Mutational series of a nanobody designed against UPF0102 protein SAMN05660197_0108

The target was UPF0102 protein SAMN05660197_0108 from Epsilonproteobacteria.

Target sequence: MGLESYKRGREGEERAAAFLIEKGFTILERNFHSRFGEIDIIAMKDEILHFIEVKYSPKNDAEYFITPQKITKFVKTIDYYLLRKRWQGMYQMDAIIIKGEKISYLENISIWG

Starting nanobody (VHH), numbered sequentially along the chain: QVQLVETGGGLVQPGGSLRLSCAASGFPFQFYPMGWARQVPGKGLEWVSYITSDGTAYYQSSVKGRFTISRDNAKSTVYLQMNSLKPEDTAVYYCARPLDATPGKFDLDGVDYWGQGTQVTVSS

Predicted starting complex, target first:
């Protein structure tokens, strides 16, 4: 990942956080890491915990792809977080896709696999 | 029905100590950072201290070393232990739940919920 991709990724995460706050979310974590992987944003709304991946859109932003390997790492990191917080409530995996000034929010991406 | 209820304020002499408590309800407290702000007479509202969900604490420079923030997630309570109190610490102290948990960043415009406040008066 080059410097330009790193800078764009940081800008995207800031824009995603602002978008979520505007929609009534509270940002609980940014860039949460475990030995299994990482989660870009963890947020809460209406007592539902959201684990959010932030991506800059490829040219075909009508469809979001996540590999089975990345899903596995994401889920293991979620399980670690849930254990630490002793959470047995509702949660879901989401994605935010950023292309230029457009932000798309894709809910519940774990059922896409 | 998020509620934040502060207690523990009062009148104390310079050099004294007080412990403030903020009982929280209506949300899953263990996930949220929490903070204390104060309204000093004749001045604006200012941040005092902030604690992350995992217990990492941050302080305004004027209270660092004298105040200690802590939390008990099992009791949904955040505390502010105030030692070596000075007349300039006289204020109404408010418990706060910020909108963004980003460490080291405090913004009064970014508070989601406020308590009703508790008066602390440091005077001879």
């Amino acid at each position: 990942m080059g410097l330009e991709s790193y800078k764009r990724g940081r800008e995207g995460e800031e824009r995603a956080a602002a978008f979520l706050i505007e929609k009534g979310f509270t940002i609980l974590e940014r860039n949460f890491h475990s030995r299994f992987g990482e989660i870009d944003i963890i947020a809460m709304k209406d007592e539902i915990l959201h684990f959010i991946e932030v991506k800059y859109s490829p040219k075909n932003d009508a469809e979001y792809f996540i590999t089975p390997q990345k899903i596995t790492k994401f889920v293991k990191t979620i399980d670690y977080y849930l254990l630490r917080k002793r959470w047995q409530g509702m949660y879901q995996m989401d994605a935010i896709i950023i292309k230029g000034e457009k932000i798309s929010y894709l809910e519940n991406i774990s059922i896409w696999g | 029905q998020v509620q934040l209820v502060e207690t523990g304020g009062g009148l104390v002499q310079p050099g004294g100590s007080l412990r403030l408590s903020c009982a929280a309800s209506g949300f899953p407290f263990q996930f949220y950072p929490m903070g204390w702000a104060r309204q000093v007479p004749g001045k604006g509202l200012e941040w005092v201290s902030y604690i992350t969900s995992d217990g990492t604490a941050y302080y305004q420079s004027s209270v660092k070393g004298r105040f200690t923030i802590s939390r008990d997630n099992a009791k949904s309570t955040v505390y502010l232990q105030m030692n070596s109190l000075k007349p300039e610490d006289t204020a109404v102290y408010y418990c706060a739940r910020p909108l963004d948990a980003t460490p080291g960043k405090f913004d009064l415009d970014g508070v989601d919920y406020w308590g009703q406040g508790t008066q602390v008066t440091v005077s001879s």

Nothing was measured experimentally; all structures and effects on binding are a model's predictions.

(1) D100F replaced a CDR3 aspartate that lay against target Ile27 and formed a salt bridge with target Arg30. Predicted binding was weaker than that of the starting design, which remained the parent (the best design so far). Phe100 could not be placed reliably, but the likely cost was the removal of the charge that paired with the arginine.

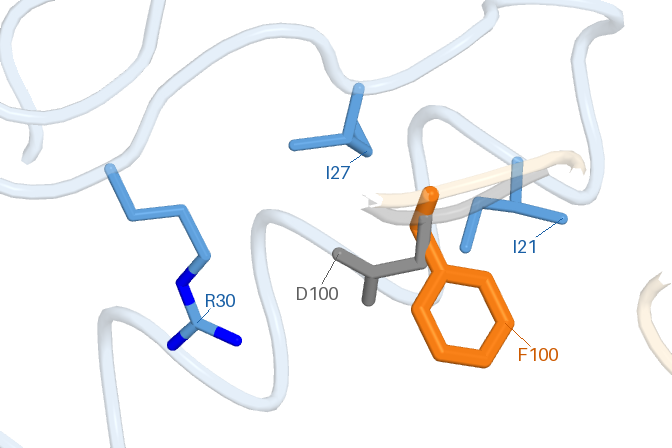
D100F beside target Ile21, Ile27 and Arg30, with the old side chain in gray, the new one in orange and target residues in blue. These views use one predicted model apiece and draw its polar contacts as dashes; the text follows the consensus of the predictions, so the two can differ.

(2) Y32V changed a CDR1 tyrosine that rested on target Thr26, Leu28 and Met44. The mutant was inferior by the score and was set aside. Its binding geometry was uncertain; a short, branched valine probably could not cover the surface reached by the aromatic ring.

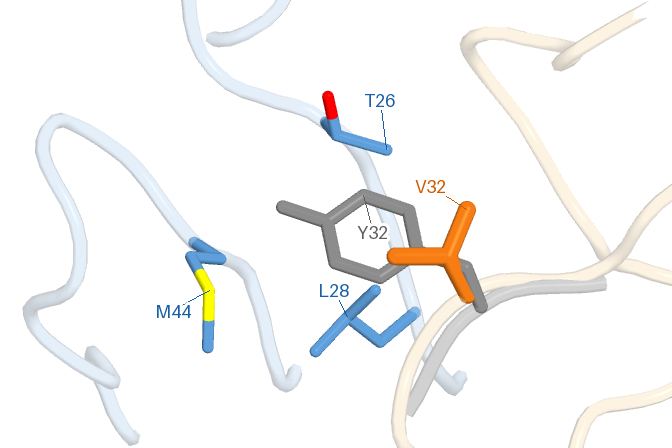
Y32V with target Thr26, Leu28 and Met44.

(3) S53E altered a CDR2 serine that was hydrogen-bonded to target Lys85. The result was a large predicted loss, and no dependable model of the complex emerged. Although glutamate could in principle pair with the lysine, it may have been too long for the site, and nearby target Glu29 may have repelled it.

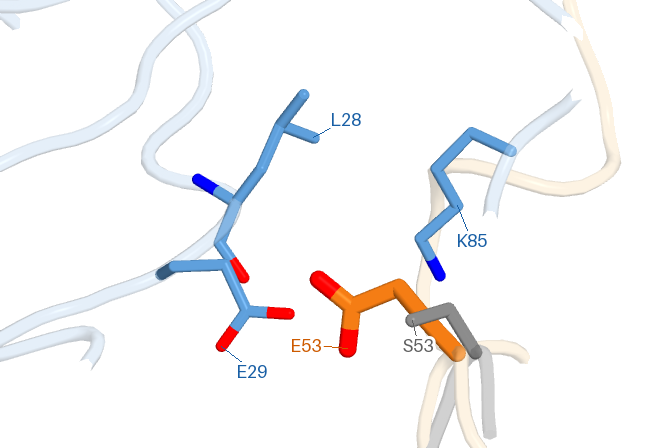
S53E superimposed on the parent's pose, with target Leu28, Glu29 and Lys85.

(4) Q30N/L99K changed two loops. In CDR1, Gln30 made two hydrogen bonds with target Lys85, one through its own backbone and one to the lysine's backbone. In CDR3, Leu99 touched target Ile21 and shared a main-chain hydrogen bond with target Ile27. Predicted affinity was higher, and the mutant became the parent. Asn30 kept only the bond through its own backbone, while Lys99 preserved both contacts of the leucine, presumably laying its aliphatic stem against the isoleucine. These contacts did not explain the gain, and neither mutation was tested alone.

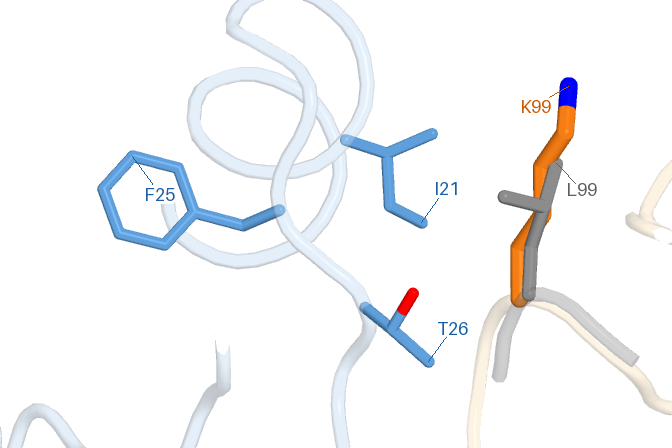
L99K with target Ile21, Phe25 and Thr26.

(5) F31E/D112T replaced CDR1 Phe31, which sat among target Leu28, Met44, Leu49, Tyr81, Lys85 and Trp87, and CDR3 Asp112, which was hydrogen-bonded to target Thr26. Predicted binding was much weaker, and the new contacts could not be assigned. A carboxylate in a largely hydrophobic pocket was a plausible cause, although the change at binder position 112 may have contributed.

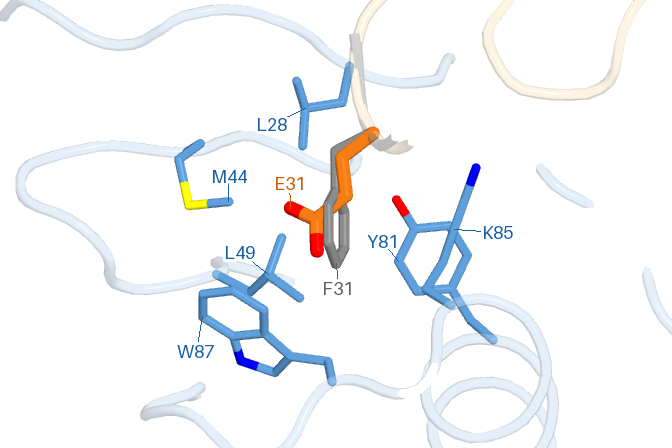
F31E superimposed on the parent's pose, with target Leu28, Met44, Leu49, Tyr81, Lys85 and Trp87.

(6) S53K/D100S removed binder Ser53, which in this parent was hydrogen-bonded to both target Glu29 and Lys85, and binder Asp100, which touched target Ile21 and Ile27 and paired with target Arg30. The mutant was far inferior by the score and had no well-defined pose. Crowding by a long cationic side chain next to target Lys85, loss of the salt bridge, or both could have been responsible.

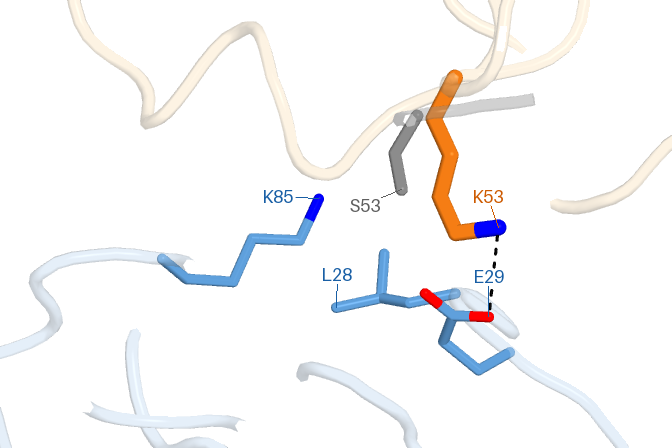
S53K with target Leu28, Glu29 and Lys85.

(7) P98Y/D112L changed two CDR3 residues near target Thr26, which Pro98 only grazed and Asp112 held by a hydrogen bond. A large predicted loss followed. Tyr98 and Leu112 made only marginal contact with the threonine, and binder Ser53 lost its bond to target Glu29. The mutant seemed to give up polar contacts without gaining packing, and removing the proline may also have reshaped the loop.

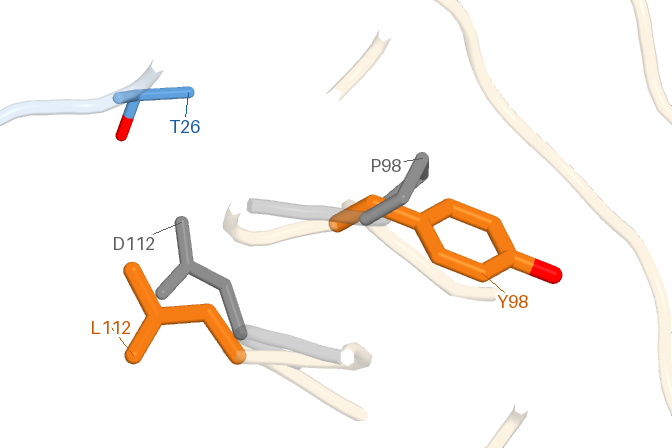
P98Y/D112L with target Thr26.

(8) T102P replaced a CDR3 threonine that, in this parent, only brushed target Arg30. The outcome was a predicted gain, and the mutation was carried forward. Pro102 touched the arginine just as lightly, while binder Phe31 lost contact with target Met44 and binder Ala101 lost its main-chain hydrogen bond with target Ile27. The contacts therefore did not account for the gain; an effect on loop conformation was one possibility.

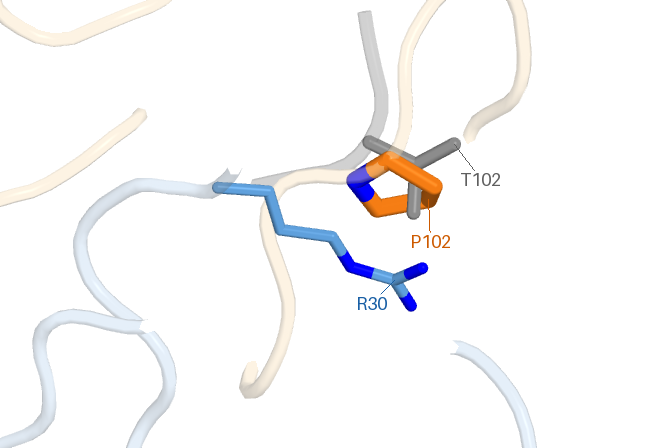
T102P with target Arg30.

(9) S53Y put an aromatic ring in place of the binder serine that bridged target Glu29 and Lys85 through hydrogen bonds. Predicted affinity was much lower. Tyr53 still bonded to target Glu29 and lay against target Glu29, Phe32 and Lys85, but the hydrogen bond to the lysine was gone. Together with the glutamate and lysine mutants, this suggested that the site needed a small polar residue more than additional packing.

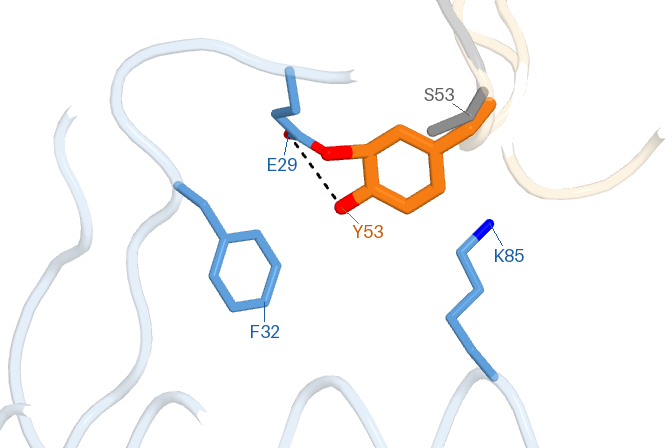
S53Y with target Glu29, Phe32 and Lys85.

(10) P102V exchanged the recently introduced binder proline, which was in glancing contact with target Arg30. Predicted binding was essentially unchanged, and the parent kept Pro102. Val102 made similarly slight contact. Because valine served about as well, the earlier gain over threonine probably did not depend on the proline ring itself.

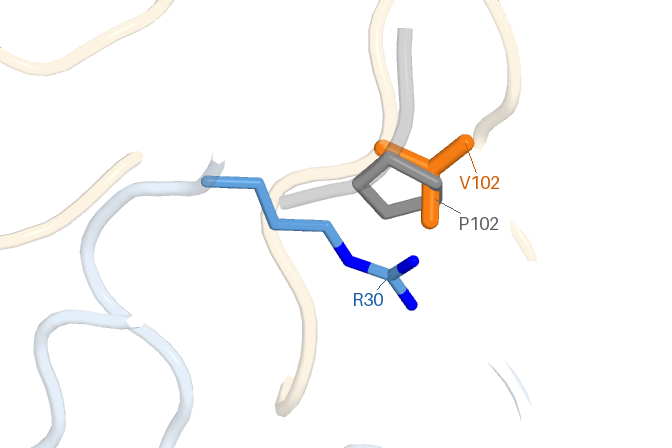
P102V with target Arg30.

(11) F31W/K99I altered binder Phe31, now surrounded by target Leu28, Leu49, Tyr81, Lys85 and Trp87, and binder Lys99, which leaned on target Ile21 and bonded to the backbone of target Ile27. The mutant was far inferior by the score, and its pose was unresolved. Tryptophan may have overfilled the pocket, or the β-branched isoleucine may have disturbed the backbone pairing.

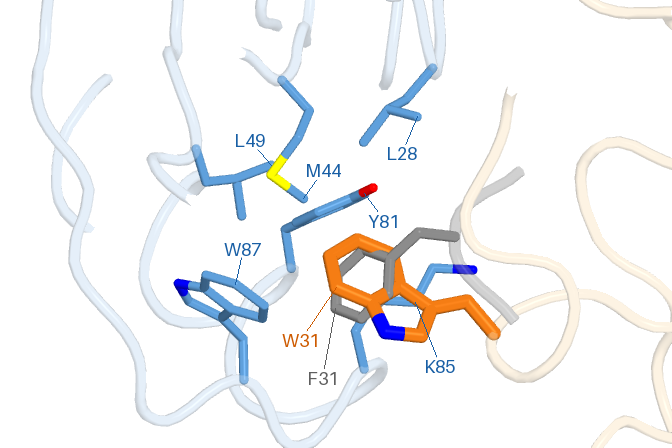
F31W with target Leu28, Met44, Leu49, Tyr81, Lys85 and Trp87.

(12) K99F/A101L changed two CDR3 residues: Lys99, with its contacts to target Ile21 and Ile27, and Ala101, which skimmed the target strand from Ile27 to Arg30. Predicted binding was much weaker. Neither new side chain could be located with confidence. Added bulk at either position might have kept the loop from lying close along the strand.

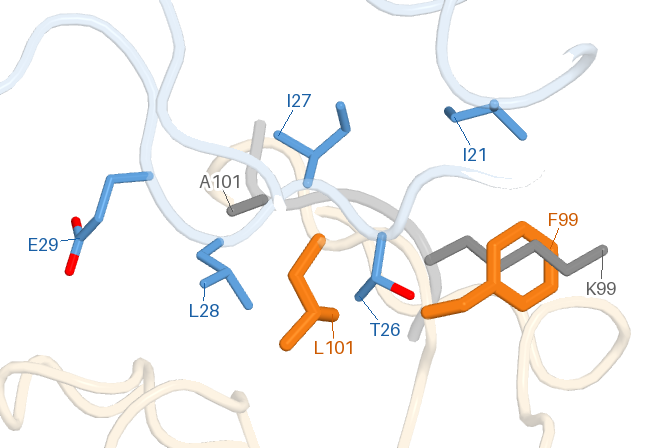
K99F/A101L with target Ile21, Thr26, Ile27, Leu28 and Glu29.

(13) F31D/D112T replaced binder Phe31, in the pocket that included target Leu49, Tyr81 and Trp87, and binder Asp112, the hydrogen-bond partner of target Thr26. This produced a large predicted loss and no trustworthy pose. As with glutamate, burying a charge in place of the phenyl ring was probably costly, but both acidic mutants also carried D112T, so the effects could not be separated.

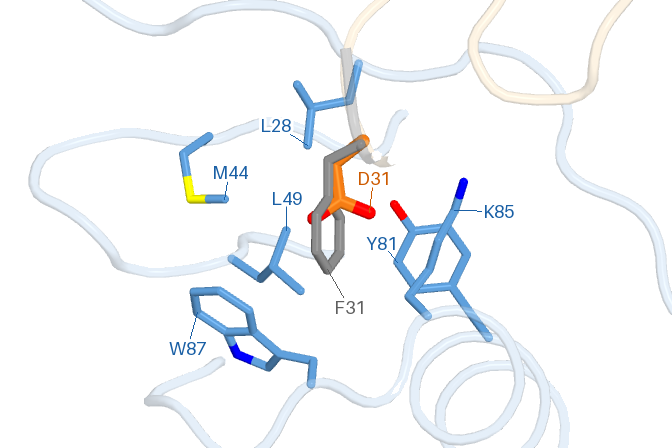
F31D superimposed on the parent's pose, with target Leu28, Met44, Leu49, Tyr81, Lys85 and Trp87.

(14) F31Y/D100N added a hydroxyl to the binder ring in that same pocket and neutralized the binder aspartate paired with target Arg30. Predicted affinity was far lower, and the interface could not be modelled reliably. The hydroxyl may have lacked room or a polar partner, and asparagine cannot form a salt bridge; either might have mattered despite the close resemblance in shape.

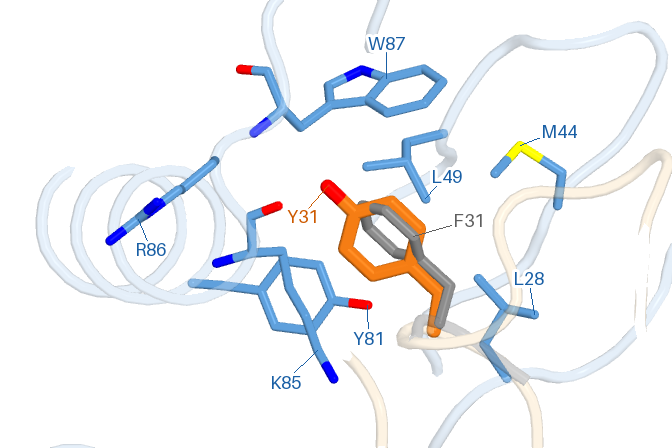
F31Y superimposed on the parent's pose, with target Leu28, Met44, Leu49, Tyr81, Lys85, Arg86 and Trp87.

(15) F31Q/D54H replaced the binder's pocket-filling Phe31 along with CDR2 Asp54, which in this parent scarcely reached target Arg84 and Lys85. The predicted loss was large, and the arrangement of the complex was uncertain. A flexible polar amide probably filled the pocket poorly, while histidine removed a negative charge near two basic target residues.

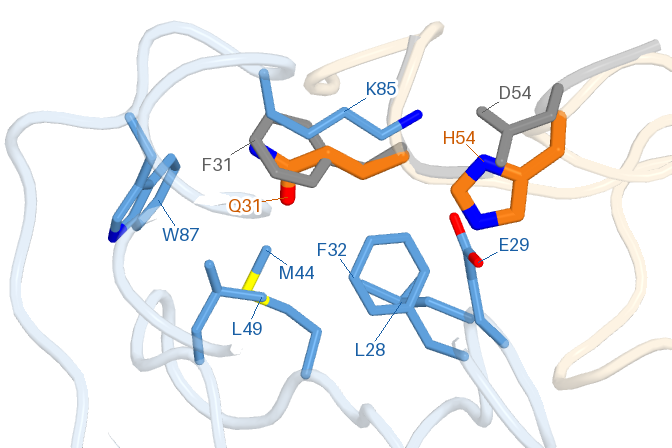
F31Q/D54H superimposed on the parent's pose, with target Leu28, Glu29, Phe32, Met44, Leu49, Lys85 and Trp87.

(16) P28R/D54E changed CDR1 Pro28, which lightly touched target Met44, and CDR2 Asp54, at the fringe of target Arg84 and Lys85. The mutant was superior by the score and became the parent. Binder Arg28 formed a salt bridge with target Glu47 and rested on target Trp87. Binder Glu54 formed salt bridges with target Arg84 and Lys85, contacted target Phe32 and made a backbone hydrogen bond to target Glu29. The longer side chains apparently reached enough complementary charge to outweigh the closeness of Glu54 to acidic target Glu29 and the lost contact between binder Tyr32 and target Met44. The share of each mutation was not established.

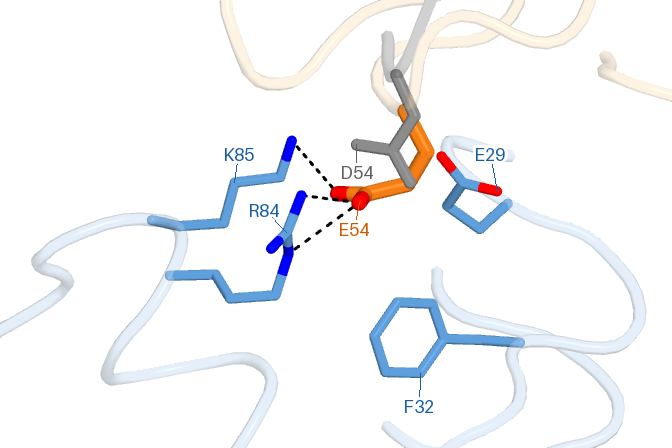
D54E with target Glu29, Phe32, Arg84 and Lys85.

The best design of the series carried P28R/Q30N/D54E/L99K/T102P. Its predicted binding was much stronger than that of the starting nanobody, and its interface was modelled with moderate confidence.

Final sequence: QVQLVETGGGLVQPGGSLRLSCAASGFRFNFYPMGWARQVPGKGLEWVSYITSEGTAYYQSSVKGRFTISRDNAKSTVYLQMNSLKPEDTAVYYCARPKDAPPGKFDLDGVDYWGQGTQVTVSS

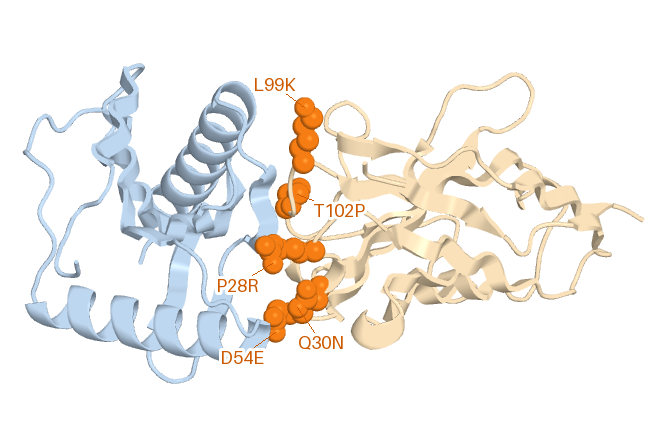
The final complex, with the target in pale blue, the binder in pale orange and the side chains that differ from the start as orange spheres.

Overall, the predictions favored a hydrophobic anchor flanked by matched charges. Binder Phe31 occupied the pocket formed by target Leu28, Leu49, Tyr81, Lys85 and Trp87. Every replacement, whether acidic, polar or a larger aromatic, accompanied a large predicted loss, although always alongside a second mutation. Next to it, binder Tyr32 covered target Thr26 and Leu28 and was preferred to valine. Binder position 53 favored a small serine able to bond to both target Glu29 and Lys85.

Around this core, the best-scoring arrangement placed binder Asp100 against target Arg30, binder Glu54 against target Arg84 and Lys85, and binder Arg28 against target Glu47. It also retained hydrogen bonds from binder Asn30, Lys99 and Asp112 to target Lys85, Ile27 and Thr26, respectively, the first two through the backbone. At binder position 102, proline was preferred to threonine and valine did about as well, despite little direct contact. The predictions disfavored larger side chains at binder position 53 and removal of the acid at position 100. On the less direct evidence of double mutants, they also disfavored replacing binder Phe31 or Asp112 and adding hydrophobic bulk where CDR3 ran along the target strand.